# Mutating a minibinder against an Acetobacter DUF4326 protein

The target is a DUF4326 domain-containing protein from Acetobacter.

Target sequence: MIEYRIEHNPIQVKDLPCRIQRRRVSGWKMPPNTISCCRPGRLGNPFVCESDPQVAVDAFRKLVTQNVGHFEISPGRLQFAKKTHPDTLSPDYGSWLREQAIPKIRTFNLACFCPLERPCHVDVLLELGKKSLIQDGLLIP

Starting minibinder: QEEYEEDLENMEAYEVYDRFMDMYFDEVLSASKEEKIELLKEFRKKNKKIDEKVFNEAFEMILSQ

In silico complex, binder last:
């Protein structure tokens, strides 16, 4: 009975992963149990909207939740980041993220350079991670 | 930001860190410290143009987690 609990890593709500602001200053170090989600990494947001970061986050949400290729997201409203991981351009990106990546990252804090008060695609990834934990019965009050 | 594939020589340590983590995404999240060192040796062989001082800084960043 006890031996089976080692293969399951349930976490408490108070221990849910959080968003980390990555810094470029000398001496800053990535905290333990933290994954970078910056471009041009595979978890980076391919979309940019300088006037309204929420627009780029909403586009990322559509890309990763609606199983569409990035070319099918609202034409003309967004710019693509100059350094974008090629996997984010694949029509399979959304299903890969939900089925393969999220289960692997759902217990890690997620970092990007965005200030914590600014909308960031990491918020979407954290939402998906929490839903994945709930779906698998791994989140304990 | 620098060109992703053509500017290995000019990468900063955080970019090298990100490139390593992305290249080994499937392995790195479950890797022990010893396994990360082996992945880093392979990474160095595949990315010889990265500046040695920058690579060493990224190496330390990767292993300090």
């Amino acid at each position: 009975m006890i031996e089976y609990r080692i293969e399951h890593n349930p976490i408490q709500v108070k221990d849910l992963p959080c968003r980390i602001q990555r810094r470029r200053v000398s001496g800053w170090k990535m905290p333990p149990n933290t994954i970078s989600c910056c471009r041009p990494g595979r978890l980076g947001n391919p979309f940019v909207c300088e006037s309204d970061p929420q627009v780029a986050v909403d586009a990322f949400r559509k890309l990763v939740t609606q199983n569409v290729g990035h070319f099918e997201i609202s034409p003309g409203r967004l710019q693509f980041a100059k350094k974008t991981h090629p996997d984010t351009l694949s029509p399979d990106y959304g299903s890969w993220l939900r089925e393969q990546a999220i289960p692997k990252i759902r217990t890690f804090n997620l970092a990007c350079f965005c200030p914590l008060e600014r909308p960031c695609h990491v918020d979407v990834l954290l939402e998906l991670g929490k839903k994945s934990l709930i779906q698998d019965g791994l989140l304990i009050p | 930001q620098e060109e992703y594939e053509e500017d290995l020589e000019n990468m900063e340590a955080y970019e090298v860190y990100d490139r390593f983590m992305d290249m080994y995404f499937d392995e790195v999240l479950s890797a022990s410290k010893e396994e990360k060192i082996e992945l880093l040796k392979e990474f160095r062989k595949k990315n010889k143009k990265i500046d040695e001082k920058v690579f060493n800084e990224a190496f330390e960043m990767i292993l300090s987690q």

All structures and changes in binding described here are computational predictions, unconfirmed by measurement.

## Step 1: F25Q

What happens if F25, on the binder's second helix, becomes glutamine? Predicted binding is sharply reduced. The ring lies against the target's R42, L43, W96, A101 and I105, and with glutamine the binder cannot be placed reliably. A polar amide probably suits this largely hydrophobic patch poorly.

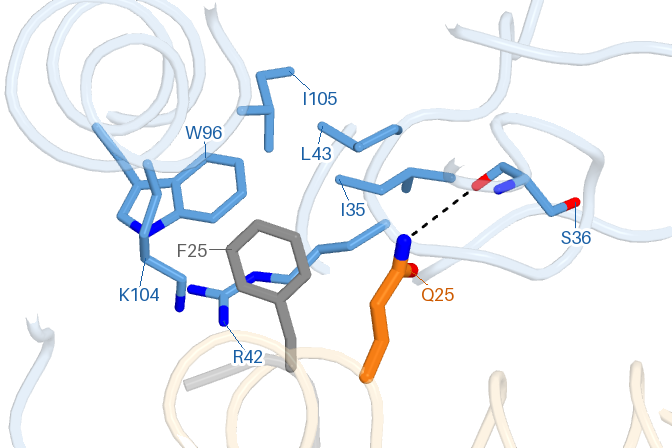
F25Q is shown near target L43, W96 and I105, with the old side chain gray, the new one orange and target residues blue. Throughout, dashed lines are the polar contacts of just the one model drawn; the description keeps to bonds found in a majority of the models.

## Step 2: F25G

How does glycine fare there? It ranks far worse than the starting design, again without a dependable binding mode. Glycine has no side chain to cover the patch and may also loosen the helix.

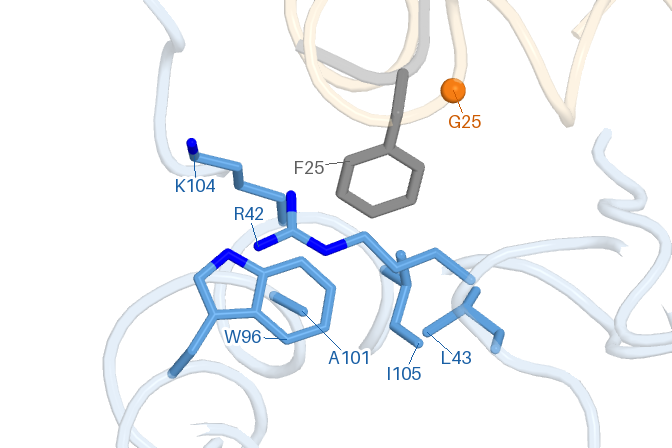
F25G is shown with target R42, L43, W96 and I105.

## Step 3: M21Q

What about glutamine one turn earlier? Predicted binding is improved, and M21Q enters the working design. Methionine has no lasting partner, whereas glutamine rests against target S36 and hydrogen-bonds to its backbone. The amide apparently reaches a polar group that methionine leaves unused. Binder E15 also gains a salt bridge to target K83.

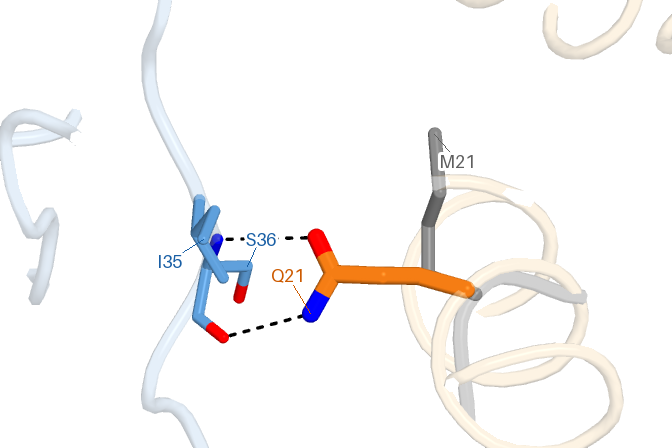
M21Q appears beside target I35 and S36.

## Step 4: Y17L/E38A/N56D

What do Y17L, E38A and N56D do together? They underperform the working design in silico. On the second helix, Y17 leans on target M30, while leucine only grazes target R22 and S36. The other mutations lie off the interface, so lost aromatic packing is a plausible cause, though not an isolated one.

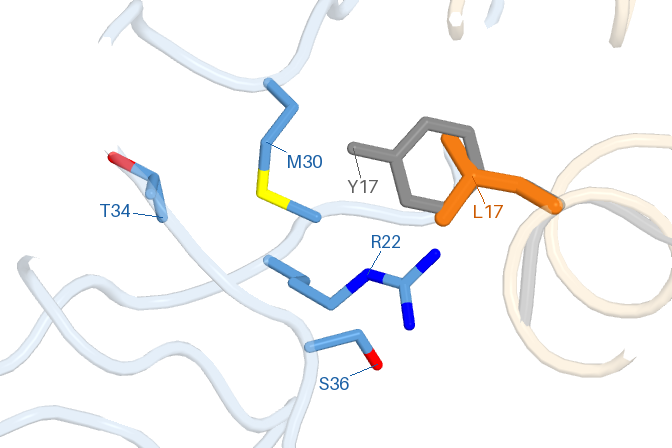
Y17L is drawn with target R22, M30 and S36.

## Step 5: Q21M/Q65A

Suppose Q21 returns to methionine and the terminal Q65 becomes alanine? The pair is predicted to be strongly deleterious. Position 21 loses its hold on target S36. Q65 touches target M30 and hydrogen-bonds to the backbone of P31 and T34, but alanine merely brushes P32 and N33, and the binder shifts. The reversal undoes only a moderate gain, which suggests that Q65 matters too.

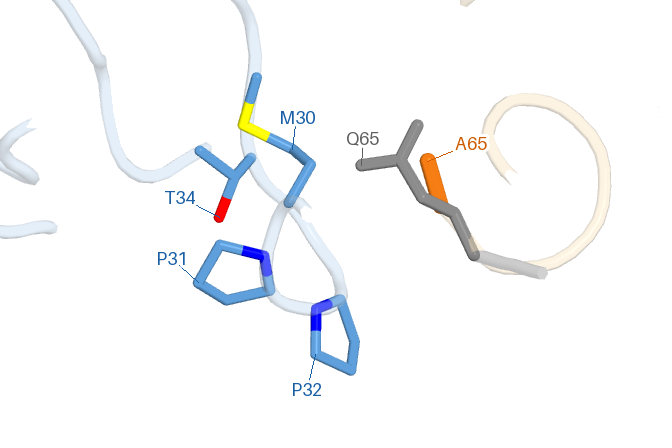
Q65A appears near target M30, P31, P32 and T34.

## Step 6: Y17E/F25S/L29I

How does the binder respond to Y17E, F25S and L29I? It ranks far worse, with no trustworthy placement on the target. The original residues cover target M30, the W96 patch and, through L29 in the loop after the second helix, target I35, K104 and F108. Earlier steps make F25S a likely culprit, but all three may contribute.

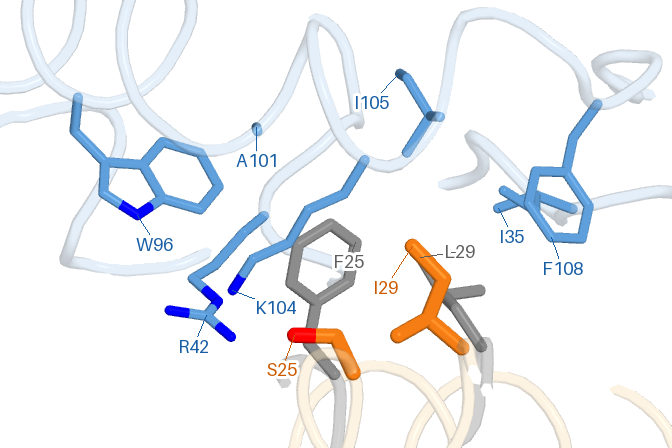
F25S and L29I are laid onto the earlier design's pose, near target I35, W96 and F108.

## Step 7: Q21F/D26N

What follows from pairing Q21F with D26N? Predicted binding is reduced. Phenylalanine cannot make glutamine's hydrogen bond to target S36 and finds no stable substitute. Farther along the helix, the salt bridge from D26 to target K104 becomes a hydrogen bond from neutral asparagine. Either loss could explain the result.

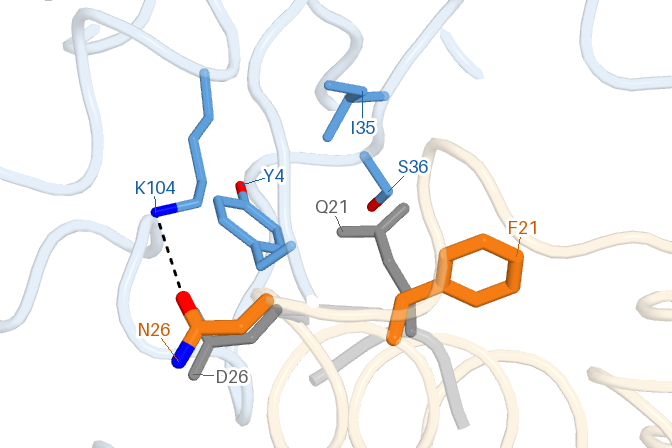
D26N and Q21F are shown with target S36 and K104.

## Step 8: Y17F/S30G

And if Y17 becomes phenylalanine while loop residue S30 becomes glycine? This is predicted to be beneficial, and both mutations are carried forward. The ring still meets target M30 without its hydroxyl, and G30 just skims target F108. Binder E15 loses its bridge to target K83, so the contacts offer no clear reason for the gain.

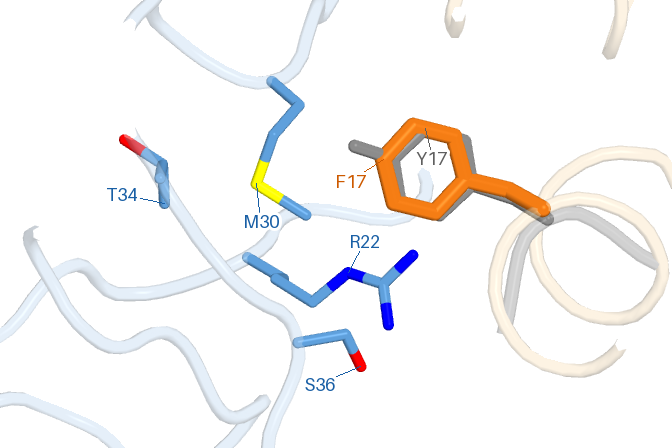
Y17F is drawn beside target M30 and S36.

## Step 9: Y14H/M61W

What comes of Y14H on the second helix and M61W on the fourth? The pair ranks worse than the working design. Tryptophan reaches target W28, K29 and M30, where methionine makes no lasting contact. However, Y14 sits against target F113, while histidine only lightly meets R22, R24 and F113. That looser fit may outweigh the added packing.

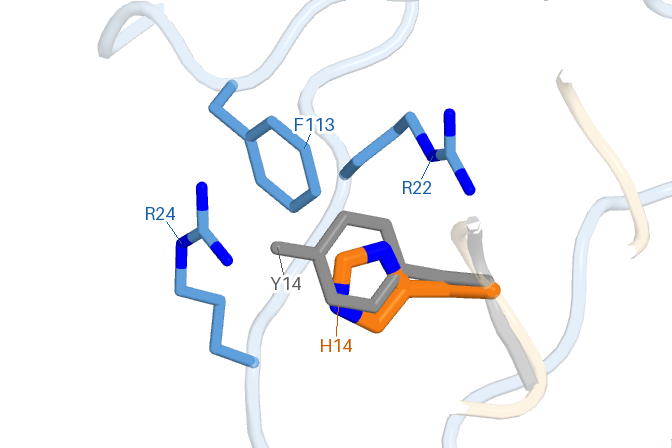
Y14H appears with target R22, R24 and F113.

## Step 10: F17L/L29F

What if F17 and L29 trade side chains? The exchange is predicted to destabilize the complex. F29 adds target I105 to its neighbors, but binder F25 loses that same partner. L17 gives up target M30, and binder Q21 no longer rests on target I35 and S36. A ring at 29 seems not to replace one at 17.

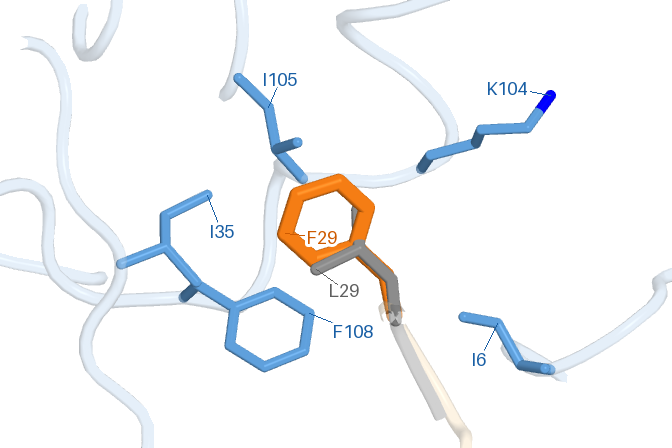
L29F is shown among target I35, K104, I105 and F108.

## Step 11: Y14H/E15D/M61W

How do Y14H and M61W behave with E15D added? Predicted binding is improved, and all three join the working design. Unlike E15, the shorter D15 forms a salt bridge with target R24, and binder E12 gains one too. H14 now nestles among target R22, R24, W28 and F113, hydrogen-bonding to R22 and the R23 backbone. W61 again covers target W28 through M30, although binder D22 loses its bridge to target R42.

Only E15D separates this variant from step 9, so it makes the difference in this setting, perhaps by holding the target's arginine-rich loop where histidine can engage it.

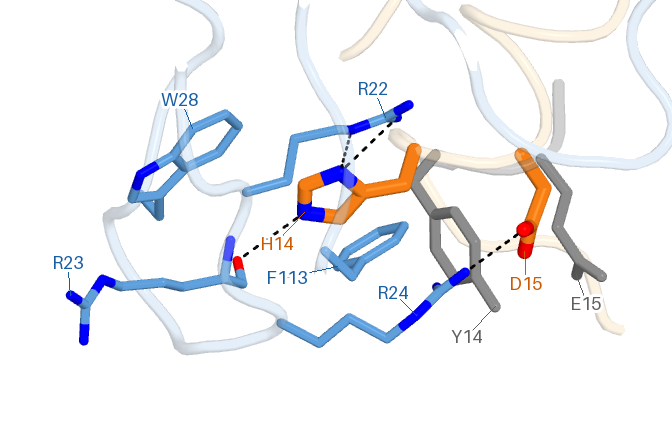
Y14H and E15D are drawn with target R22, R23, R24, W28 and F113.

## Step 12: K49G

Does glycine in place of K49 matter? It is predicted to be neutral and is not kept. Neither residue at this binder loop position engages the target steadily.

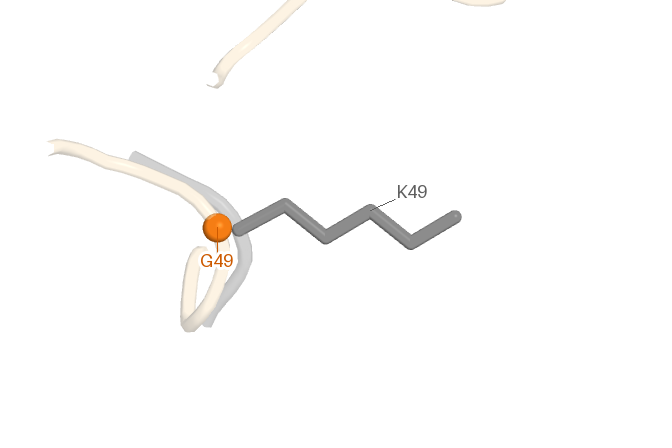
K49G is shown with no target residue close enough to draw.

## Step 13: F17V

What does valine do in place of F17? It greatly underperforms in silico. The ring lies against target M30 and S36, whereas valine scarcely reaches M30. Binder D22 regains its bridge to target R42 without rescuing the design. This single mutation supports a need for aromatic reach here, though valine's low helix propensity may also count.

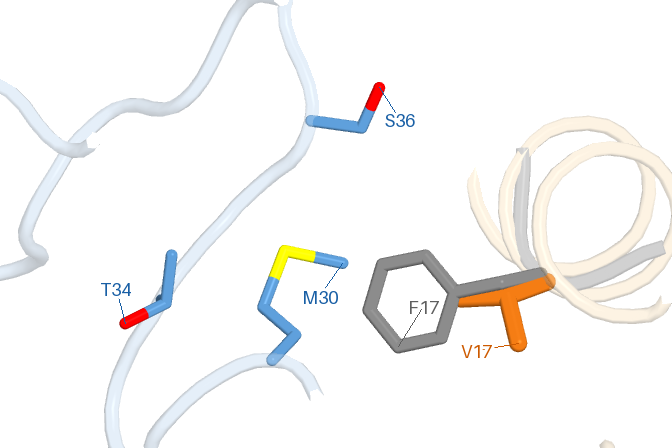
F17V appears beside target M30, T34 and S36.

## Step 14: D18V

And valine next door, at D18? Predicted binding is greatly reduced. Aspartate forms a salt bridge with target R22 and a hydrogen bond with S36. Valine's side chain can supply neither, and no convincing complex emerges.

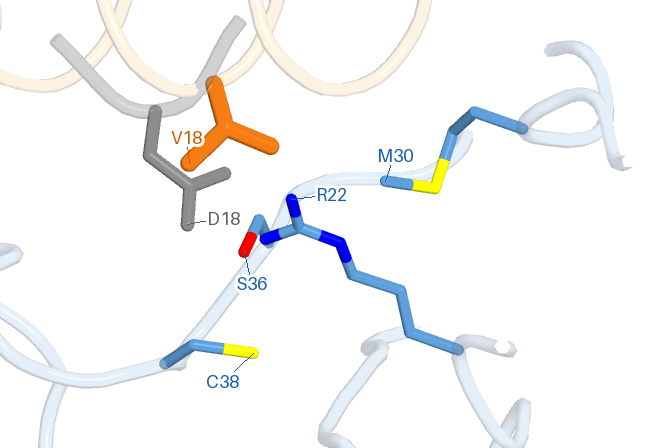
D18V is shown near target R22 and S36.

## Step 15: D18G

How does glycine compare with D18? It too ranks far worse. The bridge to target R22 disappears, only a faint touch on S36 remains, and the binder moves. Since both a branched residue and a tiny one fare badly, the missing carboxylate is the likeliest shared cause.

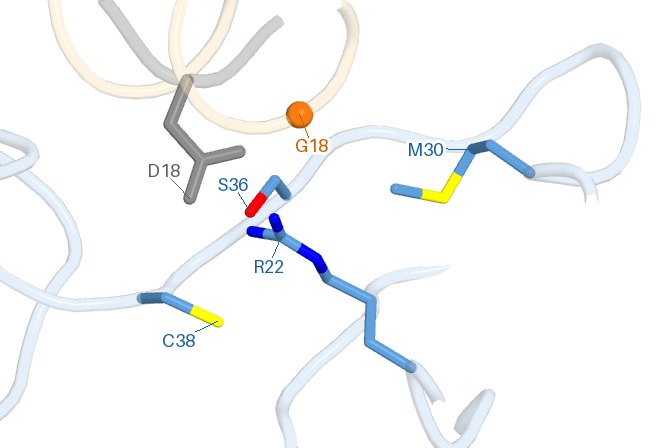
D18G is drawn with target R22, M30, S36 and C38.

## Step 16: S32T/S64N

What happens when S32 becomes threonine and S64 asparagine? The pair is predicted to stabilize the complex, and both are kept. At the end of the fourth helix, S64 hardly meets target P32, while asparagine settles against it and gains a backbone-to-backbone hydrogen bond with N33. Binder F17 and Q65 also reach target I35, though some contacts elsewhere lapse. T32 stays off the interface, making N64 the likelier contributor, but neither is tested alone.

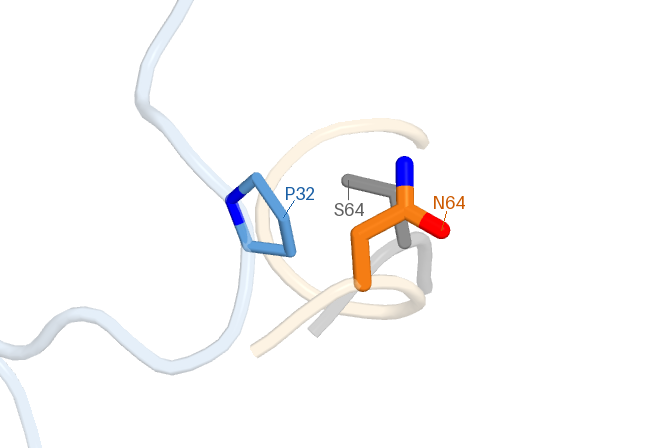
S64N appears next to target P32.

## Step 17: E12D/K49A/F59A

Where do E12D, K49A and F59A lead? Predicted binding is essentially unchanged, so the working design stands. Either acid at loop position 12 pairs with target R24, and positions 49 and 59 have no regular target partner. Binder N64 loses its contacts while F25 and Q65 recover others, perhaps balancing out.

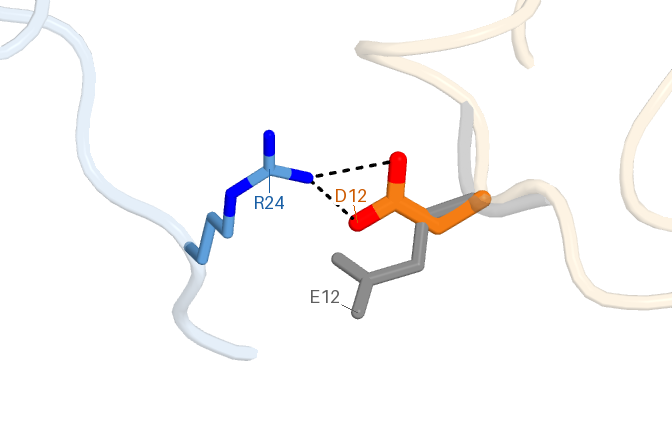
E12D is shown with target R24.

## The resulting design and what the target favors

The best design comes from step 16 and carries Y14H/E15D/Y17F/M21Q/S30G/S32T/M61W/S64N. It ranks far better than the start, with a confidently predicted interface.

Final sequence: QEEYEEDLENMEAHDVFDRFQDMYFDEVLGATKEEKIELLKEFRKKNKKIDEKVFNEAFEWILNQ

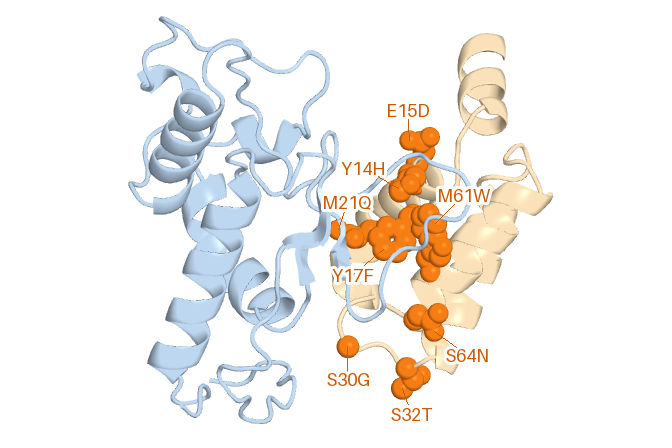
The final complex shows the target in pale blue and the binder in pale orange, with side chains that differ from the start as orange spheres.

The predictions favor a second helix that combines rings with acids. The clearest preferences are F25 against target L43 and W96, an aromatic residue at 17 against target M30, and D18 paired with target R22 and S36. Glutamine at 21 adds a hydrogen bond to the target backbone. H14 and W61 are favored in company with D15, which joins E12 at target R24.

Around this core, the modelled interface keeps L29 against target I35 and F108, acidic D26 at target K104, and the amides N64 and Q65 along target P32 to I35, although none of these is mutated alone. The predictions argue against small or polar residues at 25, aliphatic replacements at 17, hydrophobic ones at 21, and removing the carboxylate at 18.